The target was a protein containing a rifampin ADP-ribosyltransferase domain, and the site was a surface of strands and loops approached by a 126-residue nanobody.

Target sequence: MSTADKPKSYTFTAQTYGENGGYVEKTFTVEGPLYHGGGRRLREGAQLTAGRRTNPWGDEGPRSRYVHFTTRLDVAAAYARQSGGHVYVVEPTGDFTIGYSGEEYKSVHPLTVVRRLAPADWQ

Starting nanobody: QVQLQESGGGLVMTGGSLRLSCAVSGRTDSNYLIAWFRQAPGKEREFVSGMRWRGGRTYSADSVKDRFTISRDKTKNTVYLQMNSLKPEDTAVYYCAAVRVVNDLIMFDDDDYAYWGQGTQVTVSS

Computed backbone of the complex, before any changes:
């Protein structure tokens, strides 16, 4: 990843602790590039939509409402290795929020594939 | 890794109270969110109330925040849900769930929780 280019910034909202057992919505900023690792072979400009996910008990569950992405190349690479697949640079097409790991993001909207990374860049 | 076991469910009349317990075992010194979810027949599982294991900060769904209180007893490694002023629409299977977090965010979606108990039935009769 080159640090010479200005990274694109994205905003999202998430819920944080409020007063008296309540919560408040706040806006956060995250800087790209954004990555997706997975088994599907996708071309530049393709729309990446949600697929099936394993539920927390290990069984294959219903189709996920979410596509997932991350700012961490190493995280995306791990998913790609598990699936024998690829790492892509992606762009969200709508709103998104942060997932449980604090380093993965999720959206109900498709991701646009900007490009596929060469294997040497992530393996 | 944590294991969770719910107890304390049962049959109660409208207006009554119950206290659910969630026994927590495993690595309880980690930064976990512990939350209660519930699922009524034919409905999707929904968030009820949650808290940080460390620090004890809590958050609750608006529909229950005036009636339900989440708490913990660190010496017993147990999270409680005190349910007061129960209504028939509170009838559901109640689940305890947990996830390790690295920030100060709140997770309302059941997709965000990694560990789950088996559930305990709460039935509120007229």
């Amino acid at each position: 990843m080159s640090t010479a280019d200005k990274p694109k910034s994205y905003t999202f909202t998430a819920q944080t602790y409020g007063e008296n057992g309540g919560y408040v919505e706040k806006t956060f900023t995250v800087e790209g590039p954004l990555y997706h690792g997975g088994g599907r072979r996708l071309r530049e400009g393709a729309q990446l939509t949600a697929g099936r996910r394993t539920n927390p008990w290990g069984d294959e569950g219903p189709r996920s409402r979410y596509v997932h992405f991350t700012t961490r190349l190493d995280v995306a690479a791990a998913y790609a290795r598990q699936s024998g697949g690829h790492v892509y640079v992606v762009e969200p097409t709508g709103d998104f929020t942060i997932g449980y790991s604090g380093e993965e993001y999720k959206s109900v909207h498709p991701l646009t594939v900007v490009r596929r990374l060469a294997p040497a860049d992530w393996q | 890794q944590v294991q969770l076991q719910e107890s304390g469910g049962g049959l109660v009349m409208t207006g009554g109270s119950l206290r659910l317990s969630c026994a927590v075992s495993g690595r309880t010194d980690s930064n976990y969110l512990i939350a209660w979810f519930r699922q009524a027949p034919g409905k999707e599982r929904e968030f009820v109330s949650g808290m940080r294991w460390r620090g004890g900060r809590t958050y609750s769904a608006d529909s229950v925040k005036d009636r339900f209180t989440i708490s913990r007893d660190k010496t017993k490694n147990t999270v409680y849900l005190q349910m007061n002023s129960l209504k028939p629409e509170d009838t559901a299977v109640y689940y305890c769930a947990a996830v390790r977090v690295v920030n100060d965010l709140i997770m309302f979606d059941d997709d965000d929780y990694a560990y789950w108990g088996q559930g305990t039935q709460v039935t509120v009769s007229s």

Residues were numbered sequentially along each chain, without an antibody numbering scheme. The site included target strand residues A14 to Y17, Y23, F28 and K106, and loop residues S64 to Y66 and I98 to G102. The nanobody engaged it mainly through CDR3, while CDR2 lay against target Y17. All structures and binding effects were computed, and are plausible estimates rather than measurements. Each design added a binder mutation to the best sequence so far, called the reference.

The first design, D112M, replaced a CDR3 aspartate that formed a salt bridge with target K106. When this mutation was made, predicted binding went down. The complex could no longer be modelled with confidence, suggesting that the charge pair helped to position the loop.

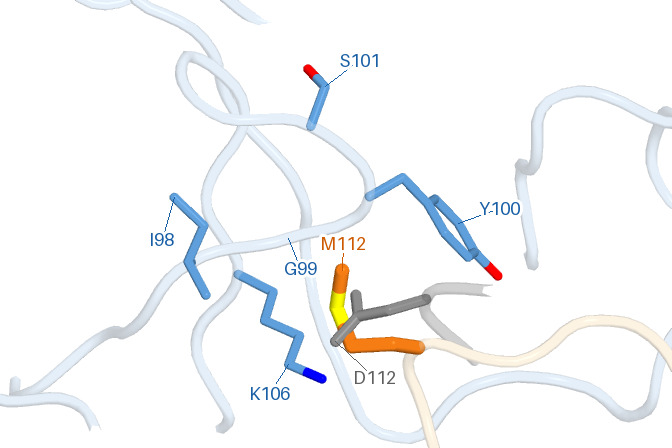
D112M, with the old side chain in gray, the new one in orange and target I98 to S101 and K106 in blue. Each close-up shows one of several predicted models, with close polar atoms joined by dashes; the discussion ignores those that don't recur across predictions.

I106N altered a CDR3 isoleucine that lay against target Q15, T16 and Y17 and shared a backbone hydrogen bond with Q15. Set against the reference, the variant was a weaker predicted binder. No reliable binding geometry emerged, perhaps because a polar amide was poorly suited to covering this strand.

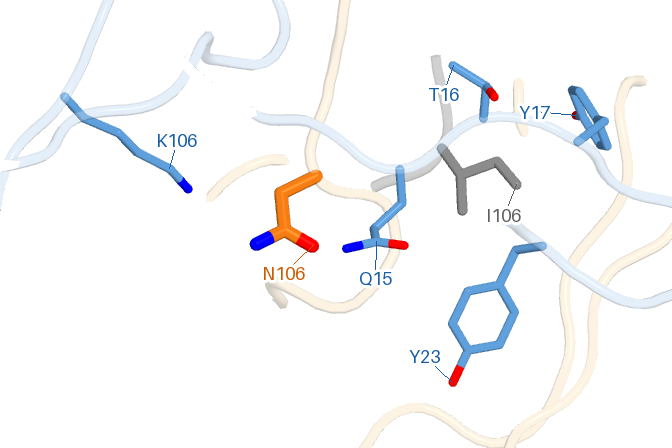
I106N laid onto the reference pose, with target Q15, T16, Y17 and Y23.

In CDR3, D109Y replaced an aspartate that formed salt bridges with target R65 and K106 and a hydrogen bond to Y66. The computed effect on binding was unfavorable. The nanobody's placement became uncertain, which could have reflected either the lost charge or the added bulk.

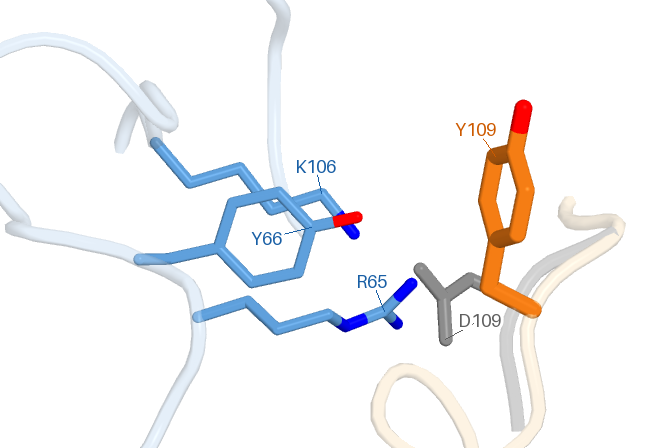
D109Y laid onto the reference pose, with target R65, Y66 and K106.

D109T exchanged the same partner of target R65, Y66 and K106 for a small, neutral residue. Its predicted affinity came out behind that of the reference, again without a dependable pose. Since both small and large replacements fared worse, loss of the carboxylate was the likelier cause.

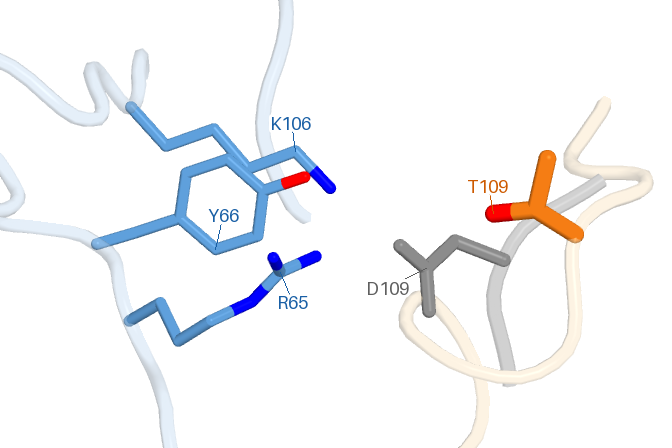
D109T beside target R65, Y66 and K106.

F108K substituted lysine for a CDR3 ring resting on target Q15 and Y23. The mutation was classed as roughly neutral for predicted affinity and was not kept. The lysine only grazed Q15, while binder D109 gained packing against target Y66. The ring therefore seemed dispensable, although the new contact may have offset its loss.

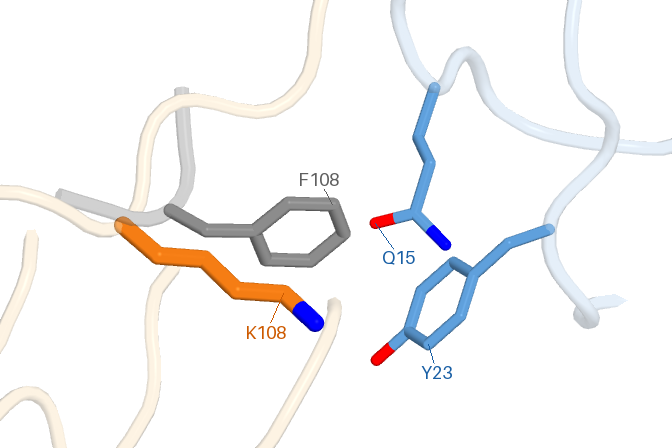
F108K beside target Q15 and Y23.

D111E lengthened a CDR3 aspartate that formed salt bridges with target R53 and R65. With this mutation, predicted binding rose sharply, and the design became the reference. Glutamate kept the R65 salt bridge, hydrogen-bonded to target S64 and the R65 backbone, and packed against S64 and Y66, while its own backbone bonded to R53. Elsewhere, binder D104 gained a backbone hydrogen bond to target T16, and binder D109 packed against Y66. The extra methylene probably let the same charge reach further along the target loop.

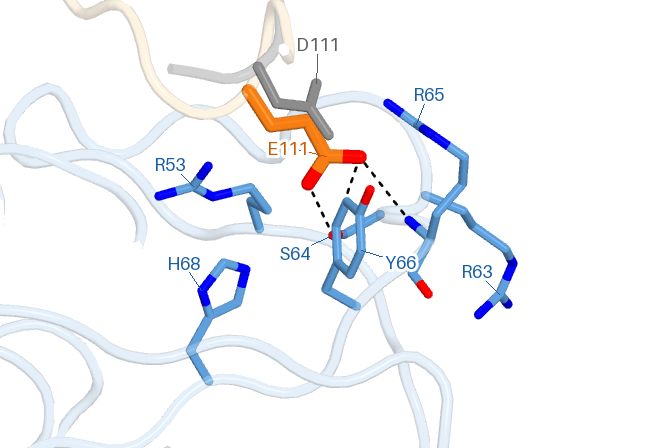
D111E among target R53, S64, R65 and Y66.

On this background, D112N neutralized the aspartate that paired with target K106 and now also contacted G99 and the Y100 backbone. The variant was predicted to be a far weaker binder than the reference and could not be placed reliably. Because asparagine nearly matches aspartate in shape, the result pointed to a need for charge.

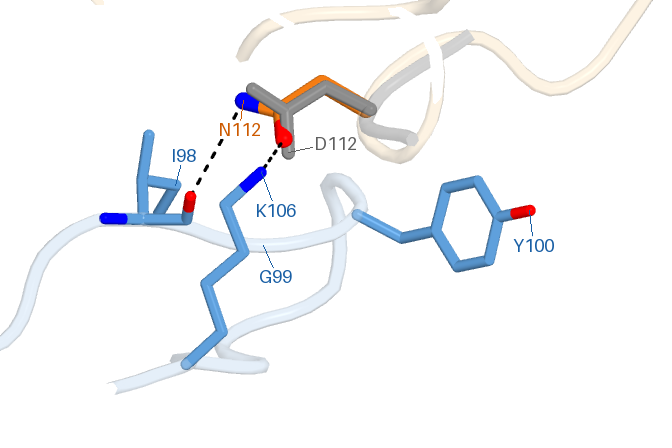
D112N near target G99, Y100 and K106.

N103G removed a CDR3 side chain that hydrogen-bonded to the backbone of target G102. The modelled effect on binding was unfavorable. Glycine made no persistent contact, binder V101 and V102 lost their hold on target S101, and V102 also left target E103. Added flexibility may have unsettled this stretch.

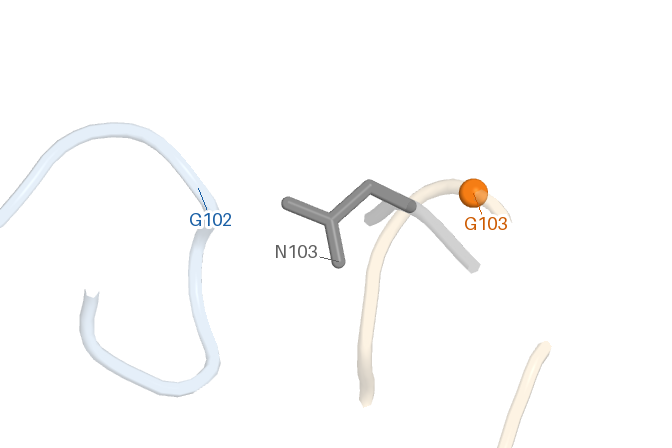
N103G near target G102.

N103M replaced the same hydrogen-bonding partner of target G102 with a longer, nonpolar residue. Its computed affinity fell behind that of the reference. Methionine found no stable partner, and the same neighboring contacts disappeared. Loss of the amide thus explained both designs better than flexibility alone.

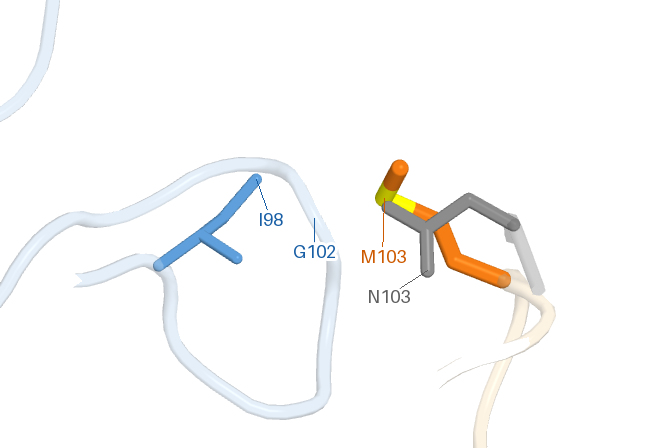
N103M near target I98 and G102.

In CDR2, T58S trimmed a threonine that only brushed target Y17, G21 and G22. It was classed as about neutral for predicted affinity, and the reference stood. Serine made the same glancing contacts, although binder E111 lost its backbone bond to target R53. Neither that bond nor the methyl group appeared important.

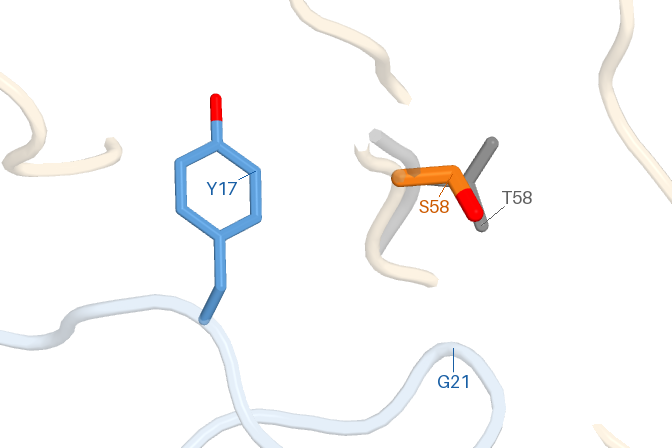
T58S near target Y17 and G21.

M107F introduced an aromatic ring where a CDR3 methionine lay against target G99 and Y100. Once it was made, predicted binding went up, and the design, retaining D111E, became the reference. Phenylalanine touched the same residues, and its flat, rigid ring may have fitted better over the exposed glycine backbone. The contacts alone did not explain the gain. Indeed, binder V101 and V102 lost the same interactions as in the position 103 designs, so those losses were not necessarily costly.

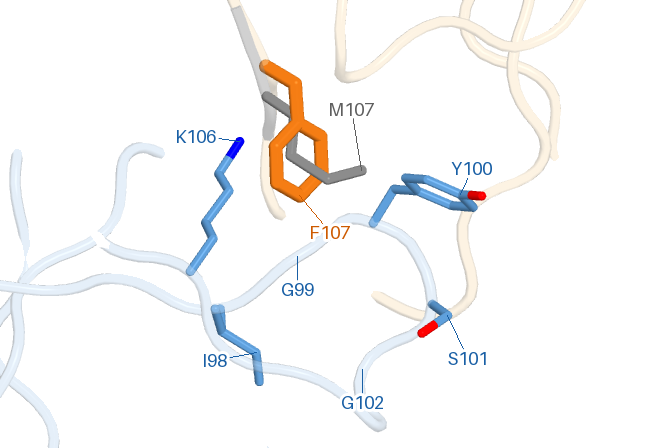
M107F against target I98 to G102 and K106.

F107Q exchanged that ring, seated on target G99 and Y100, for a polar side chain. Compared with the reference, the variant was a weaker binder in the prediction. Glutamine kept G99 but lost Y100. New contacts of binder V99, L105 and D109 with target S101, I98 and K106, respectively, did not compensate, suggesting that this patch preferred nonpolar cover.

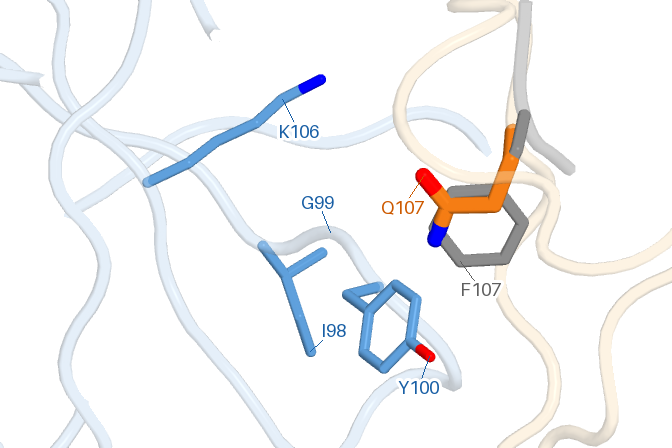
F107Q beside target I98, G99, Y100 and K106.

R57N shortened a CDR2 arginine that leaned on target Y17. The predicted effect was unfavorable for binding. Asparagine still touched Y17, and binder D104 gained a backbone bond to it, but the backbone bond between binder framework residue S60 and target G21 was lost. The longer arginine may have helped to seat this segment.

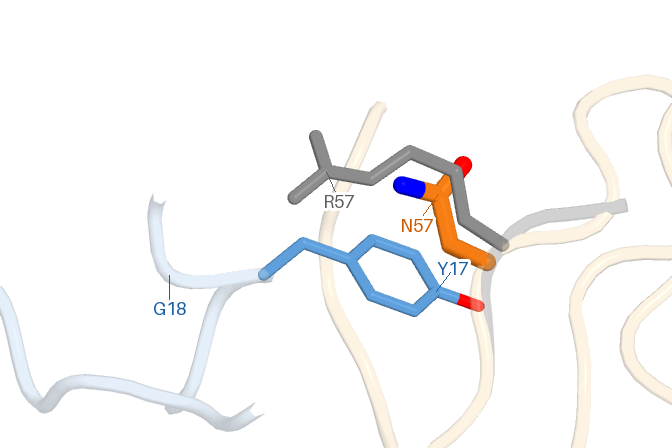
R57N beside target Y17 and G18.

I106V removed one carbon from the isoleucine that now spanned target Q15, T16, Y17 and Y23. Its expected affinity came out about even with the reference, which was retained. Valine lost Y23 but preserved the other packing and the backbone bond to Q15. Together with I106N, this suggested that a branched, nonpolar side chain mattered more than its exact length.

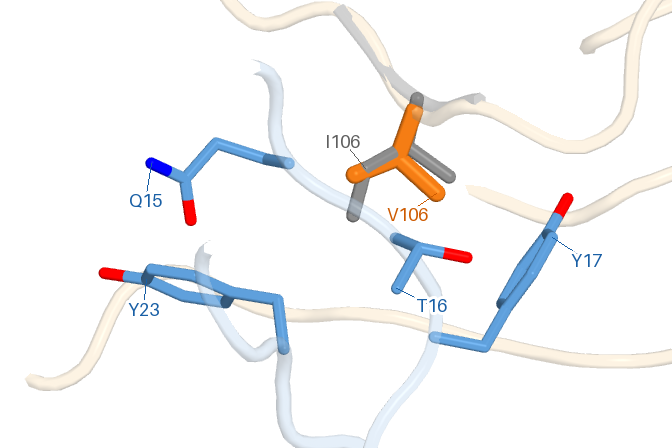
I106V against target Q15, T16, Y17 and Y23.

D104N neutralized a CDR3 aspartate whose backbone hydrogen-bonded to target T16. The prediction classed it as essentially affinity-neutral, and it was not carried forward. The bond persisted, presumably because a main-chain interaction had little need of the side chain's charge.

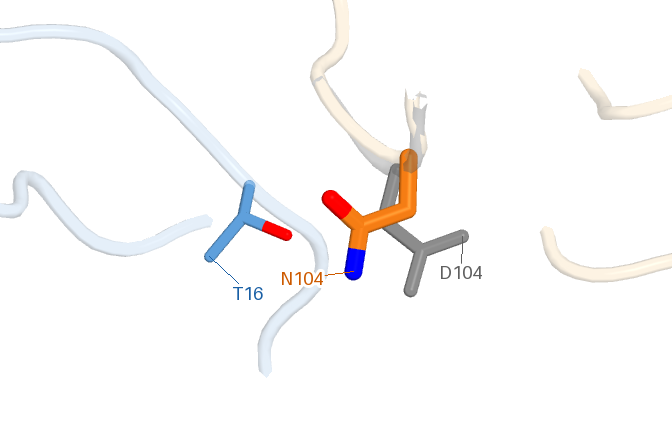
D104N beside target T16.

Y59L placed an aliphatic residue where a CDR2 tyrosine rested on target Y17. With this substitution, modelled binding dropped steeply. Leucine lay against target Y23 instead, while binder R52 came into contact with Y17. The interface appeared to have shifted without an aromatic partner for Y17 at this position.

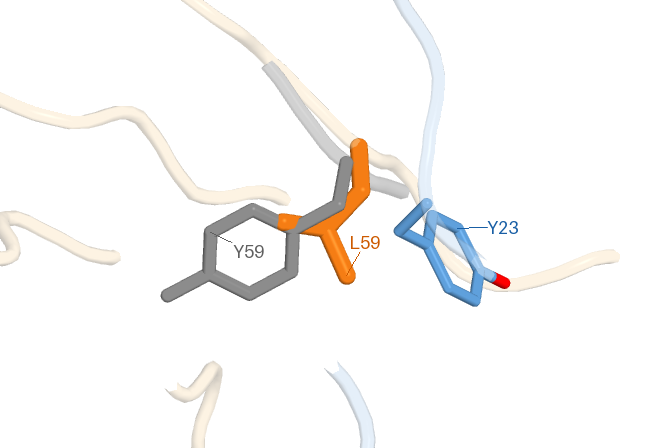
Y59L with target Y23, the earlier binder laid onto the new pose.

Y59F removed only the hydroxyl from the same tyrosine on target Y17. The variant was predicted to be a roughly equivalent binder, leaving the reference unchanged. Phenylalanine maintained the Y17 contact, implying that the ring was the useful feature.

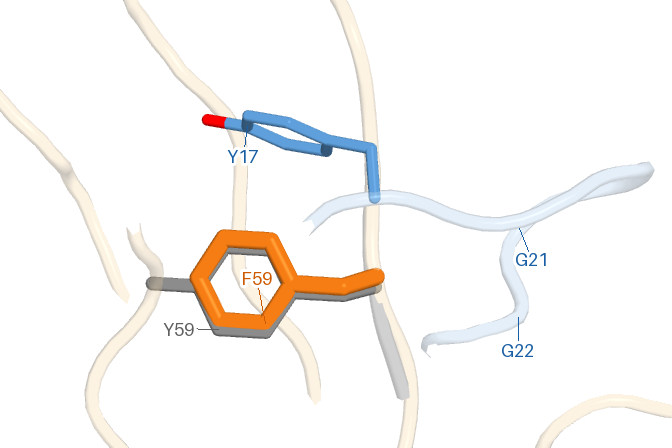
Y59F near target Y17, G21 and G22.

D112Q replaced the aspartate paired with target K106 by a longer, neutral amide. The computed effect on binding was strongly unfavorable, and no trustworthy arrangement of the complex was found. As with methionine and asparagine, the missing negative charge was the simplest explanation.

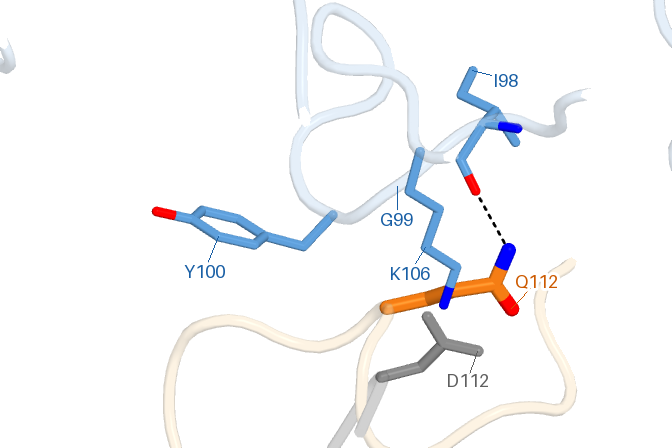
D112Q near target I98, G99, Y100 and K106.

The best design overall was D111E+M107F. Its predicted binding was far better than that of the starting nanobody, and its interface was modelled with moderate confidence.

Final sequence: QVQLQESGGGLVMTGGSLRLSCAVSGRTDSNYLIAWFRQAPGKEREFVSGMRWRGGRTYSADSVKDRFTISRDKTKNTVYLQMNSLKPEDTAVYYCAAVRVVNDLIFFDDEDYAYWGQGTQVTVSS

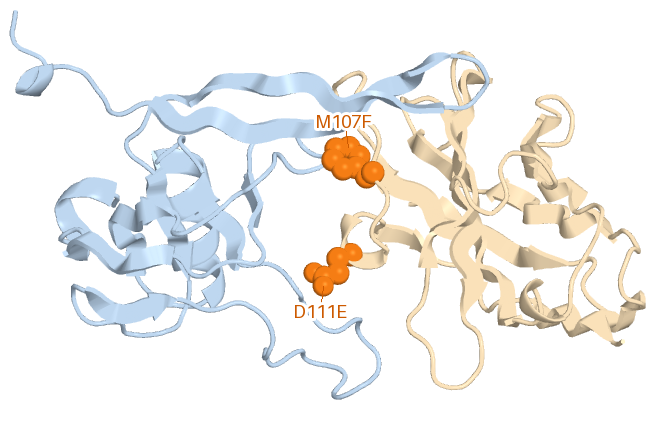
The final complex, with the target in pale blue, the binder in pale orange and the D111E+M107F side chains as orange spheres.

The predictions favored a binder whose CDR3 met the target's basic residues with well-placed acids: D109 at target R65 and Y66, D112 at target K106, and the longer glutamate at 111 along target S64 to Y66. They also favored isoleucine or valine at 106 against the target Q15 to Y17 strand, phenylalanine at 107 over target G99 and Y100, and asparagine at 103. In CDR2, the preferred partners for target Y17 were arginine at 57 and an aromatic ring at 59.

Binder positions 58, 104 and 108 each tolerated the one substitution tried. The changes to avoid, according to the predictions, were neutralizing 109 or 112, placing polar amides at 106 or 107, removing the amide at 103, shortening 57 to asparagine and giving up the ring at 59.